# Substitutions in a minibinder against phosphoribosylformylglycinamidine cyclo-ligase

A methionine on an accessible β-strand marks this site on phosphoribosylformylglycinamidine cyclo-ligase from Clostridium botulinum. Its backbone is available for strand pairing, and its side chain adjoins a hydrophobic helix face.

Target sequence: MGEVLLTPTKIYVKPILKLLERFEIKGMAHITGGGFFENIPRMFKEDLTAVIDKNSFEVPDIFKHLMSLGVKEEHMFNTFNMGLGFILCIKEEDKDNILKALKELGERAYHIGNVEAGGAGVCLK

Starting 67-residue minibinder: QRRPLQTFTALLSAPRARELARQVRRRFPRAEVEVEEDPATGRATITIEFDSRDYRLARFALEYVLN

Modelled complex:
């Protein structure tokens, strides 16, 4: 208990490698079109659920536009990354230090959710 | 004995995932690599488990996928 999910806004190898030197990163998922529900849980070795807050990150306008044309939100997350190109699973106790370290490396990141015991998947709130 | 393992996962085209898996297995023979292909989409999920101290594997996989 006590894992959280972060997403950096830009995905550069060097900042991620510097985090690996300083912190325990429990999992990393690279999300390219259509992998949201399938790839995020693969970071977990146990029956865990990623509980993600849809309002914690900015959805790019192109995806908002597609939803306004009638594309269902769940289909959107099955088809697109919705602006979440890379996700880190970390200990909650490291969250503020990791966010600070990313900022010092020139990366903006968002706390987008938590990991909960039970099930296996993704729950959008 | 037990070491903290980290998991990297990515959805790639099936040829890219197979090639990454081939290169990881060749260069890092003790790494655990799985590829699960979806024939309907031509995509595959690659999952790599590595020791937190294995900087060379982490760098290789991240550079392959992100660059």
């Amino acid at each position: 208990m006590g894992e959280v999910l972060l997403t950096p806004t830009k995905i550069y190898v060097k900042p991620i490698l510097k985090l690996l030197e300083r912190f325990e990163i429990k999992g990393m998922a690279h999300i390219t079109g259509g992998g949201f529900f399938e790839n995020i849980p693969r970071m977990f070795k146990e029956d865990l659920t990623a509980v993600i807050d849809k309002n914690s990150f900015e959805v790019p306008d192109i995806f908002k536009h597609l939803m306004s044309l009638g594309v269902k939100e769940e289909h959107m997350f099955n088809t697109f990354n919705m602006g979440l190109g890379f996700i880190l699973c970390i200990k909650e106790e490291d969250k503020d230090n990791i966010l600070k370290a990313l900022k010092e490396l020139g990366e903006r990141a968002y706390h987008i959710g938590n990991v909960e015991a039970g099930g296996a998947g993704v729950c959008l709130k | 004995q037990r070491r903290p393992l980290q998991t990297f996962t990515a959805l790639l085209s099936a040829p890219r995932a197979r090639e990454l898996a081939r290169q990881v297995r060749r260069r890092f023979p003790r790494a655990e690599v799985e590829v699960e292909e979806d024939p309907a989409t031509g995509r595959a999920t690659i999952t790599i488990e590595f020791d937190s101290r294995d900087y060379r594997l982490a760098r290789f996989a991240l550079e392959y996928v992100l660059n």

In the starting model, the binder's first strand paired with that methionine, M28, and with target H30. Its second helix lay against target V13, I16, L17 and F86, while its other strands reached target R42 and K45. All structures and substitution effects described here came from computation, and none was measured in an experiment.

## 1. T7V

T7V raised the predicted affinity over the starting design and was carried forward. On the binder's first strand, threonine had paired with the backbone of target M28 and rested against target M43. Valine kept both contacts, extended the pairing to target K26 and touched target K45. It has nearly the shape of threonine, with a methyl replacing the hydroxyl, which probably suited the nonpolar parts of these neighbors.

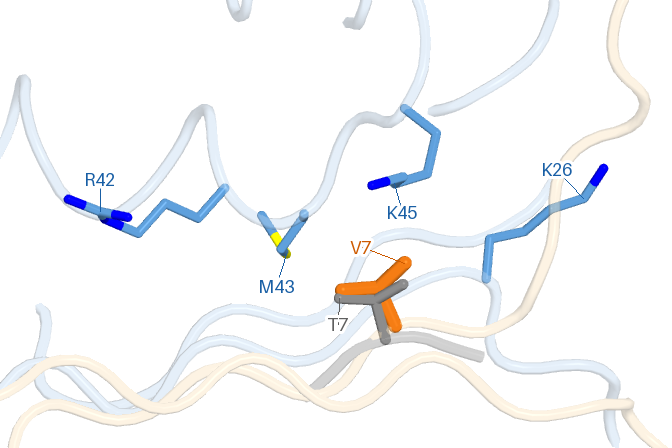
T7V with target K26, R42, M43 and K45, showing the old side chain in gray, the new one in orange and target residues in blue. Dashes in these pictures mark polar contacts in a single prediction; the text goes by what most predictions agree on, which may be fewer bonds.

## 2. A10L

A10L scored far below the best design so far. Alanine, on the binder's first strand, had only grazed target H30, and with leucine the binder could not be placed reliably. There may be little room beside the paired strands, although no dependable contacts were available to confirm this.

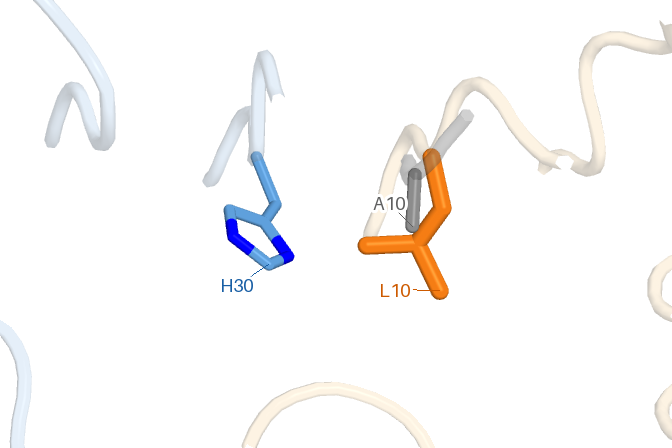
A10L beside target H30.

## 3. R43H+L66W

R43H+L66W was computed to be unfavorable. Arginine on the binder's third strand had hydrogen-bonded to target T32, whereas the shorter histidine made no lasting contact. At the end of the second helix, tryptophan met the same target residues as leucine: I11, V13, H30 and F86. Lost hydrogen bonding or added bulk could each have been responsible.

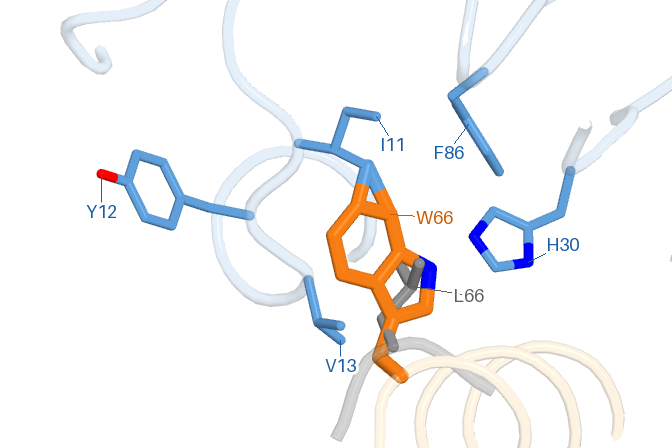
L66W among target I11, Y12, V13, H30 and F86.

## 4. S52A

S52A left the predicted affinity essentially unchanged and was not adopted here. Neither serine nor alanine in this binder loop touched the target consistently, so removing the hydroxyl apparently cost the interface nothing.

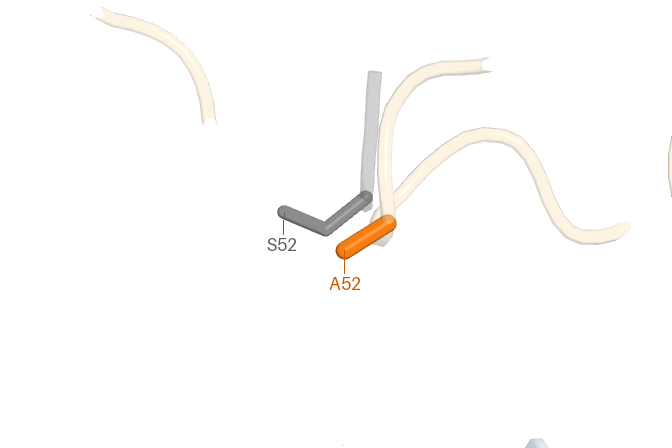
S52A, with no target residue near enough to be drawn.

## 5. T9P+L11A

T9P+L11A was predicted to destabilize the complex. Binder T9 had paired with the backbones of target M28 and H30, and binder L11 with that of H30. These bonds disappeared, although A11 still bonded to target T32. The binder shifted, and its V7 lost hold of target K26 and K45. Proline has no amide hydrogen to donate, making it a plausible cause, but it was not tested alone.

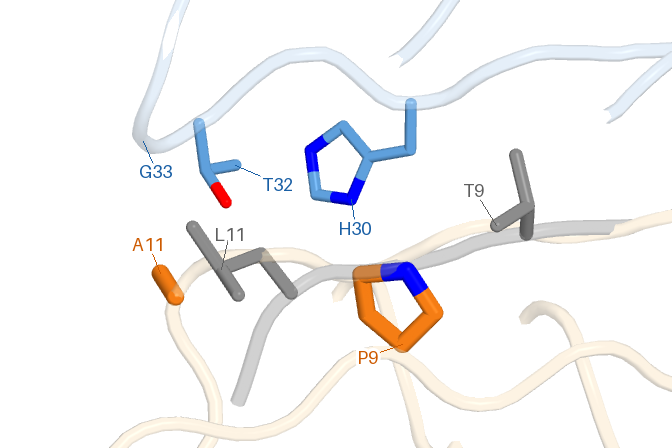
T9P+L11A near target H30, T32 and G33, with the old binder laid onto the new pose.

## 6. A10N+R59W

With A10N+R59W, predicted affinity was lower than for the best design so far. Binder A10 had brushed target H30, and R59 on the second helix had leaned on target L17. The new design had no trustworthy binding mode, so contacts could not explain the result. Crowding at position 10 would agree with design 2, though the tryptophan may also have contributed.

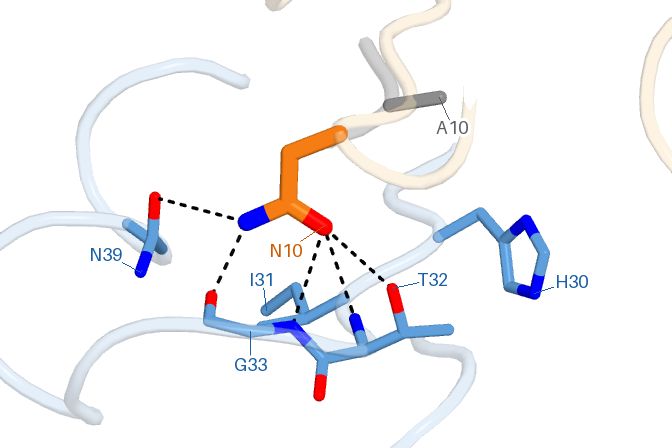
A10N with target H30, I31, T32, G33 and N39.

## 7. T9S+A61V

T9S+A61V scored level with the best design so far and was set aside. Serine preserved the backbone pairing with target M28 and H30 and the contact with target R42. It gave up target A29 but hydrogen-bonded to the backbone of target N39. Position 61, on the binder's second helix, stayed out of the interface. Unless the two effects canceled, position 9 seemed to depend little on threonine's methyl group.

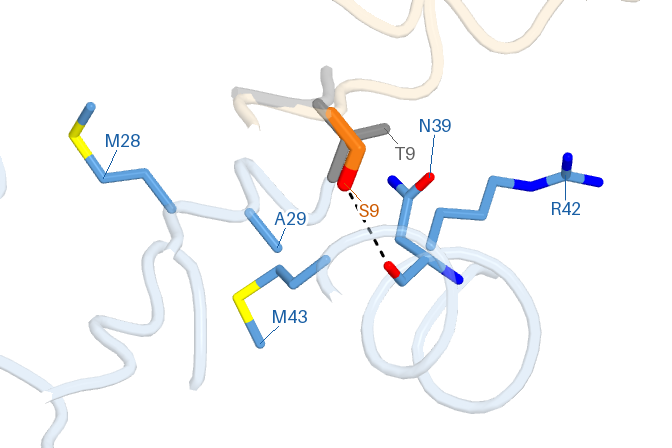
T9S with target M28, A29, N39, R42 and M43.

## 8. Q6L+S52A

Q6L+S52A was expected to give a much stronger binder, and both substitutions joined T7V in the best design so far. Glutamine on the first strand had touched target I25 and hydrogen-bonded to its backbone. Leucine traded that bond for nonpolar contact spanning target I25 and M28. Binder A52 lay at the fringe of target L20 and I25, and binder P4 gained contact with target E24.

Because S52A alone had been neutral, Q6L probably supplied most of the gain, perhaps by fitting a medium-sized aliphatic side chain against a hydrophobic patch.

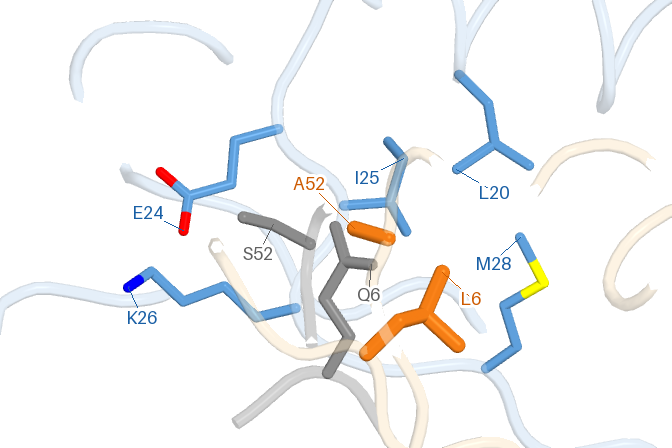
Q6L+S52A with target L20, E24, I25, K26 and M28.

## 9. L5F+F8N

L5F+F8N was computed to be strongly unfavorable. On the binder's first strand, L5 had skimmed target I25 and K26, while F8 had rested on target M28. The binder moved so that F5 met M28 and N8 paired with the backbone of target H30. Binder L6 lost its contacts with target I25 and M28. Relocating the aromatic ring may have drawn the strand out of register.

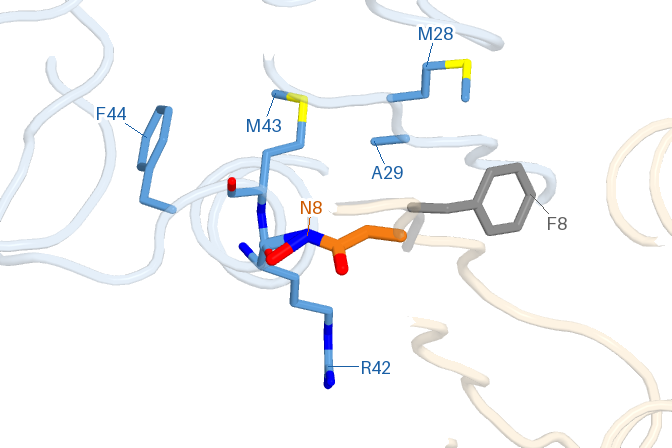
F8N with target M28, A29, R42, M43 and F44.

## 10. A10K+E36A

Predicted affinity fell sharply with A10K+E36A. Lysine made only glancing contact with target T32, and alanine on the binder's second strand removed the salt bridge to target R42. Farther along the interface, binder L6 left target I25 and binder V7 stopped pairing with target K26. Both the missing charge and a larger residue at position 10 were plausible causes.

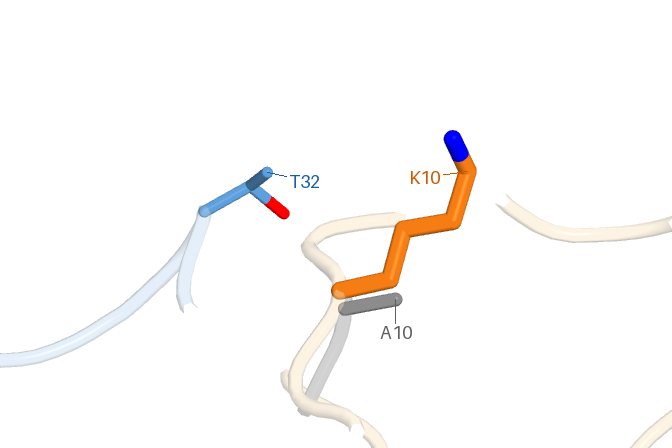
A10K near target T32, with the old binder laid onto the new pose.

## 11. L6A

L6A scored below the best design so far. Leucine had covered target I25 and M28, whereas alanine touched only target K26. Binder F50 gained contact with target M28, and binder A58 with target L20, but binder L62 and E63 lost target V13. This single substitution suggested that a methyl group was too small to do leucine's job.

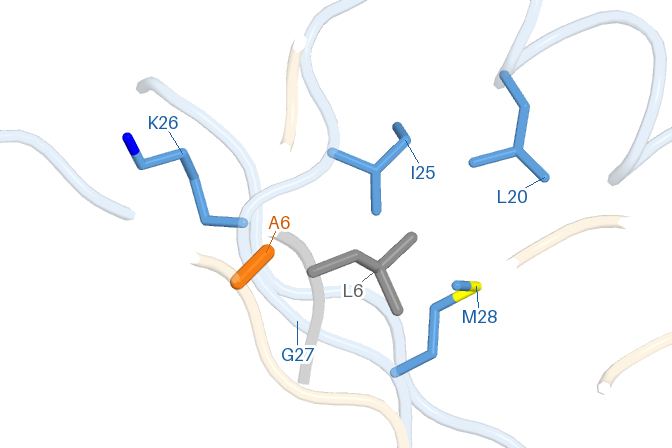
L6A with target L20, I25, K26, G27 and M28.

## 12. L6F+L11D

L6F+L11D was predicted to destabilize the complex greatly. Phenylalanine spread along the target from I25 to M28. Aspartate kept the backbone bonds of binder L11 and added hydrogen bonds to the target loop at T32, G33 and G34, while binder P4 lost target E24. The richer contacts did not explain the result. Stripping water from a carboxylate or accommodating a rigid ring may have cost more than they returned.

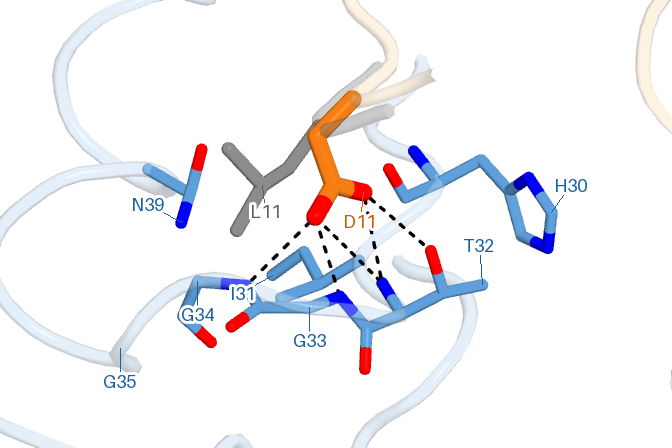
L11D with target H30, I31, T32, G33, G34, G35 and N39.

## 13. V7S+L62F

V7S+L62F was expected to make a much weaker binder. Serine kept the strand pairing and hydrogen-bonded to the backbone of target M43, but lost valine's packing against target M43 and K45. On the second helix, phenylalanine reached target L20 and M28 while giving up target F86. Serine's lower strand propensity, the lost nonpolar surface or an awkward ring could have mattered, and the pair did not separate them.

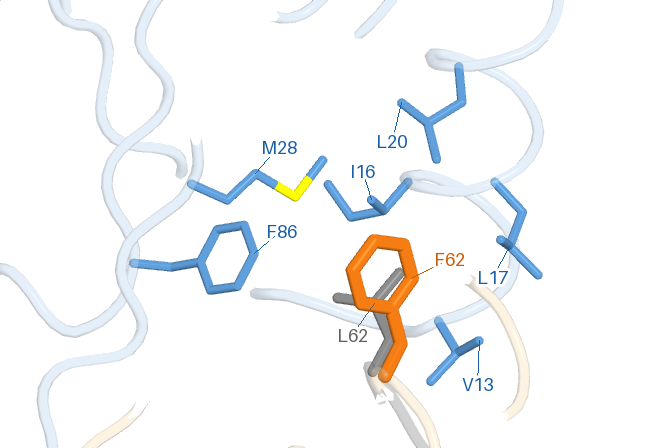
L62F among target V13, I16, L17, L20, M28 and F86.

## 14. L6W

L6W gave a far lower predicted affinity. Tryptophan touched target L20 and I25 and hydrogen-bonded to the target backbone at I25 and K26, but lacked leucine's contact with target M28. Binder P4 lost target E24, and binder L62 and E63 lost target V13. The indole was probably too large to fit without disturbing its surroundings, despite the added hydrogen bonds.

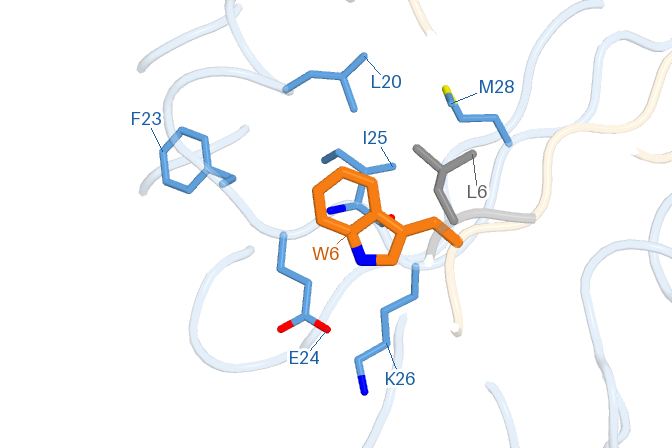
L6W with target L20, F23, E24, I25, K26 and M28.

## 15. Y55R+V65Q

Y55R+V65Q, both on the second helix, scored below the best design so far. Tyrosine had lain against target L20 and E21, and arginine retained only E21. Glutamine stayed against target H30 and added a hydrogen bond to it. Binder L62 lost target L17, and binder L66 lost target V13, so the new polar bond may not have repaid the reduced hydrophobic contact along the helix.

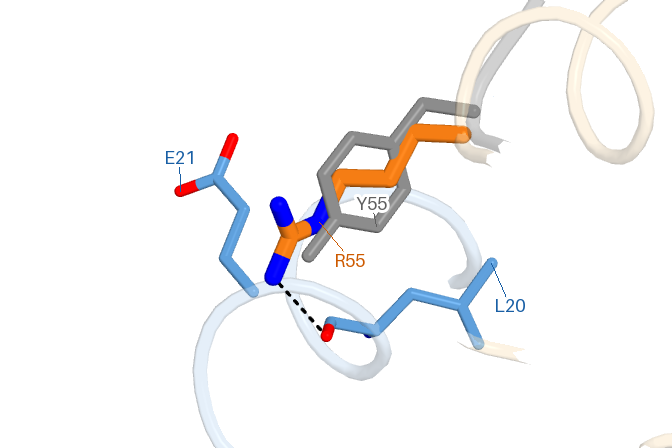
Y55R beside target L20 and E21.

## 16. Y55R+L62M

Y55R+L62M was predicted to stabilize the complex, and both substitutions were kept. Here arginine retained contact with target L20 and E21 and formed a salt bridge with the latter. Methionine preserved leucine's contacts with target V13, I16, L17 and F86 and also reached target M28, while binder F8 gained F86.

A flexible, unbranched side chain may follow this hydrophobic surface particularly well. Neither substitution was tested alone, however, and the contrast with design 15 showed that a design carrying Y55R could go either way.

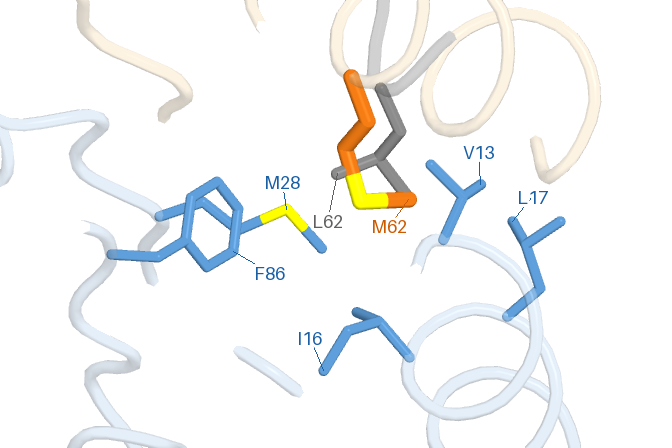
L62M among target V13, I16, L17, M28 and F86.

## The final design

Design 16 was the best overall. It carried Q6L+T7V+S52A+Y55R+L62M, scored far above the starting design and had a confidently modelled interface.

Final sequence: QRRPLLVFTALLSAPRARELARQVRRRFPRAEVEVEEDPATGRATITIEFDARDRRLARFAMEYVLN

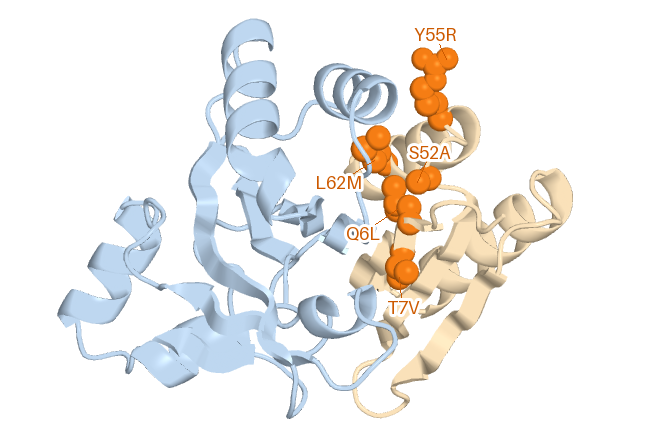
The whole final complex, with the target in pale blue, the binder in pale orange and side chains that differ from the start as orange spheres.

## What this target wants from a binder

The predictions favor a binder strand paired with target K26, M28 and H30 through binder positions 7 and 9. Along it, they prefer leucine at 6 against target I25 and M28, valine at 7 against target M43, and threonine or serine at 9. The best designs retained phenylalanine at 8 and a small alanine at 10.

On the second helix, the favored combination was methionine at 62, covering the hydrophobic face, with arginine at 55 beside target E21. Polar contacts completed the modelled interface: binder E36 with target R42, binder E49 with target K45, and binder R43 with target T32.

The predictions argue against very small or aromatic residues at binder position 6 and against enlarging position 10. Proline at 9, polar residues at 7, 8 or 65, aspartate at 11, aromatics at 5, 62 or 66, and removal of binder E36 or R43 also appeared unfavorable, though only within paired substitutions. Added hydrogen bonds were a poor guide to predicted affinity, which was highest when strand pairing stayed intact and nonpolar side chains fitted around target M28.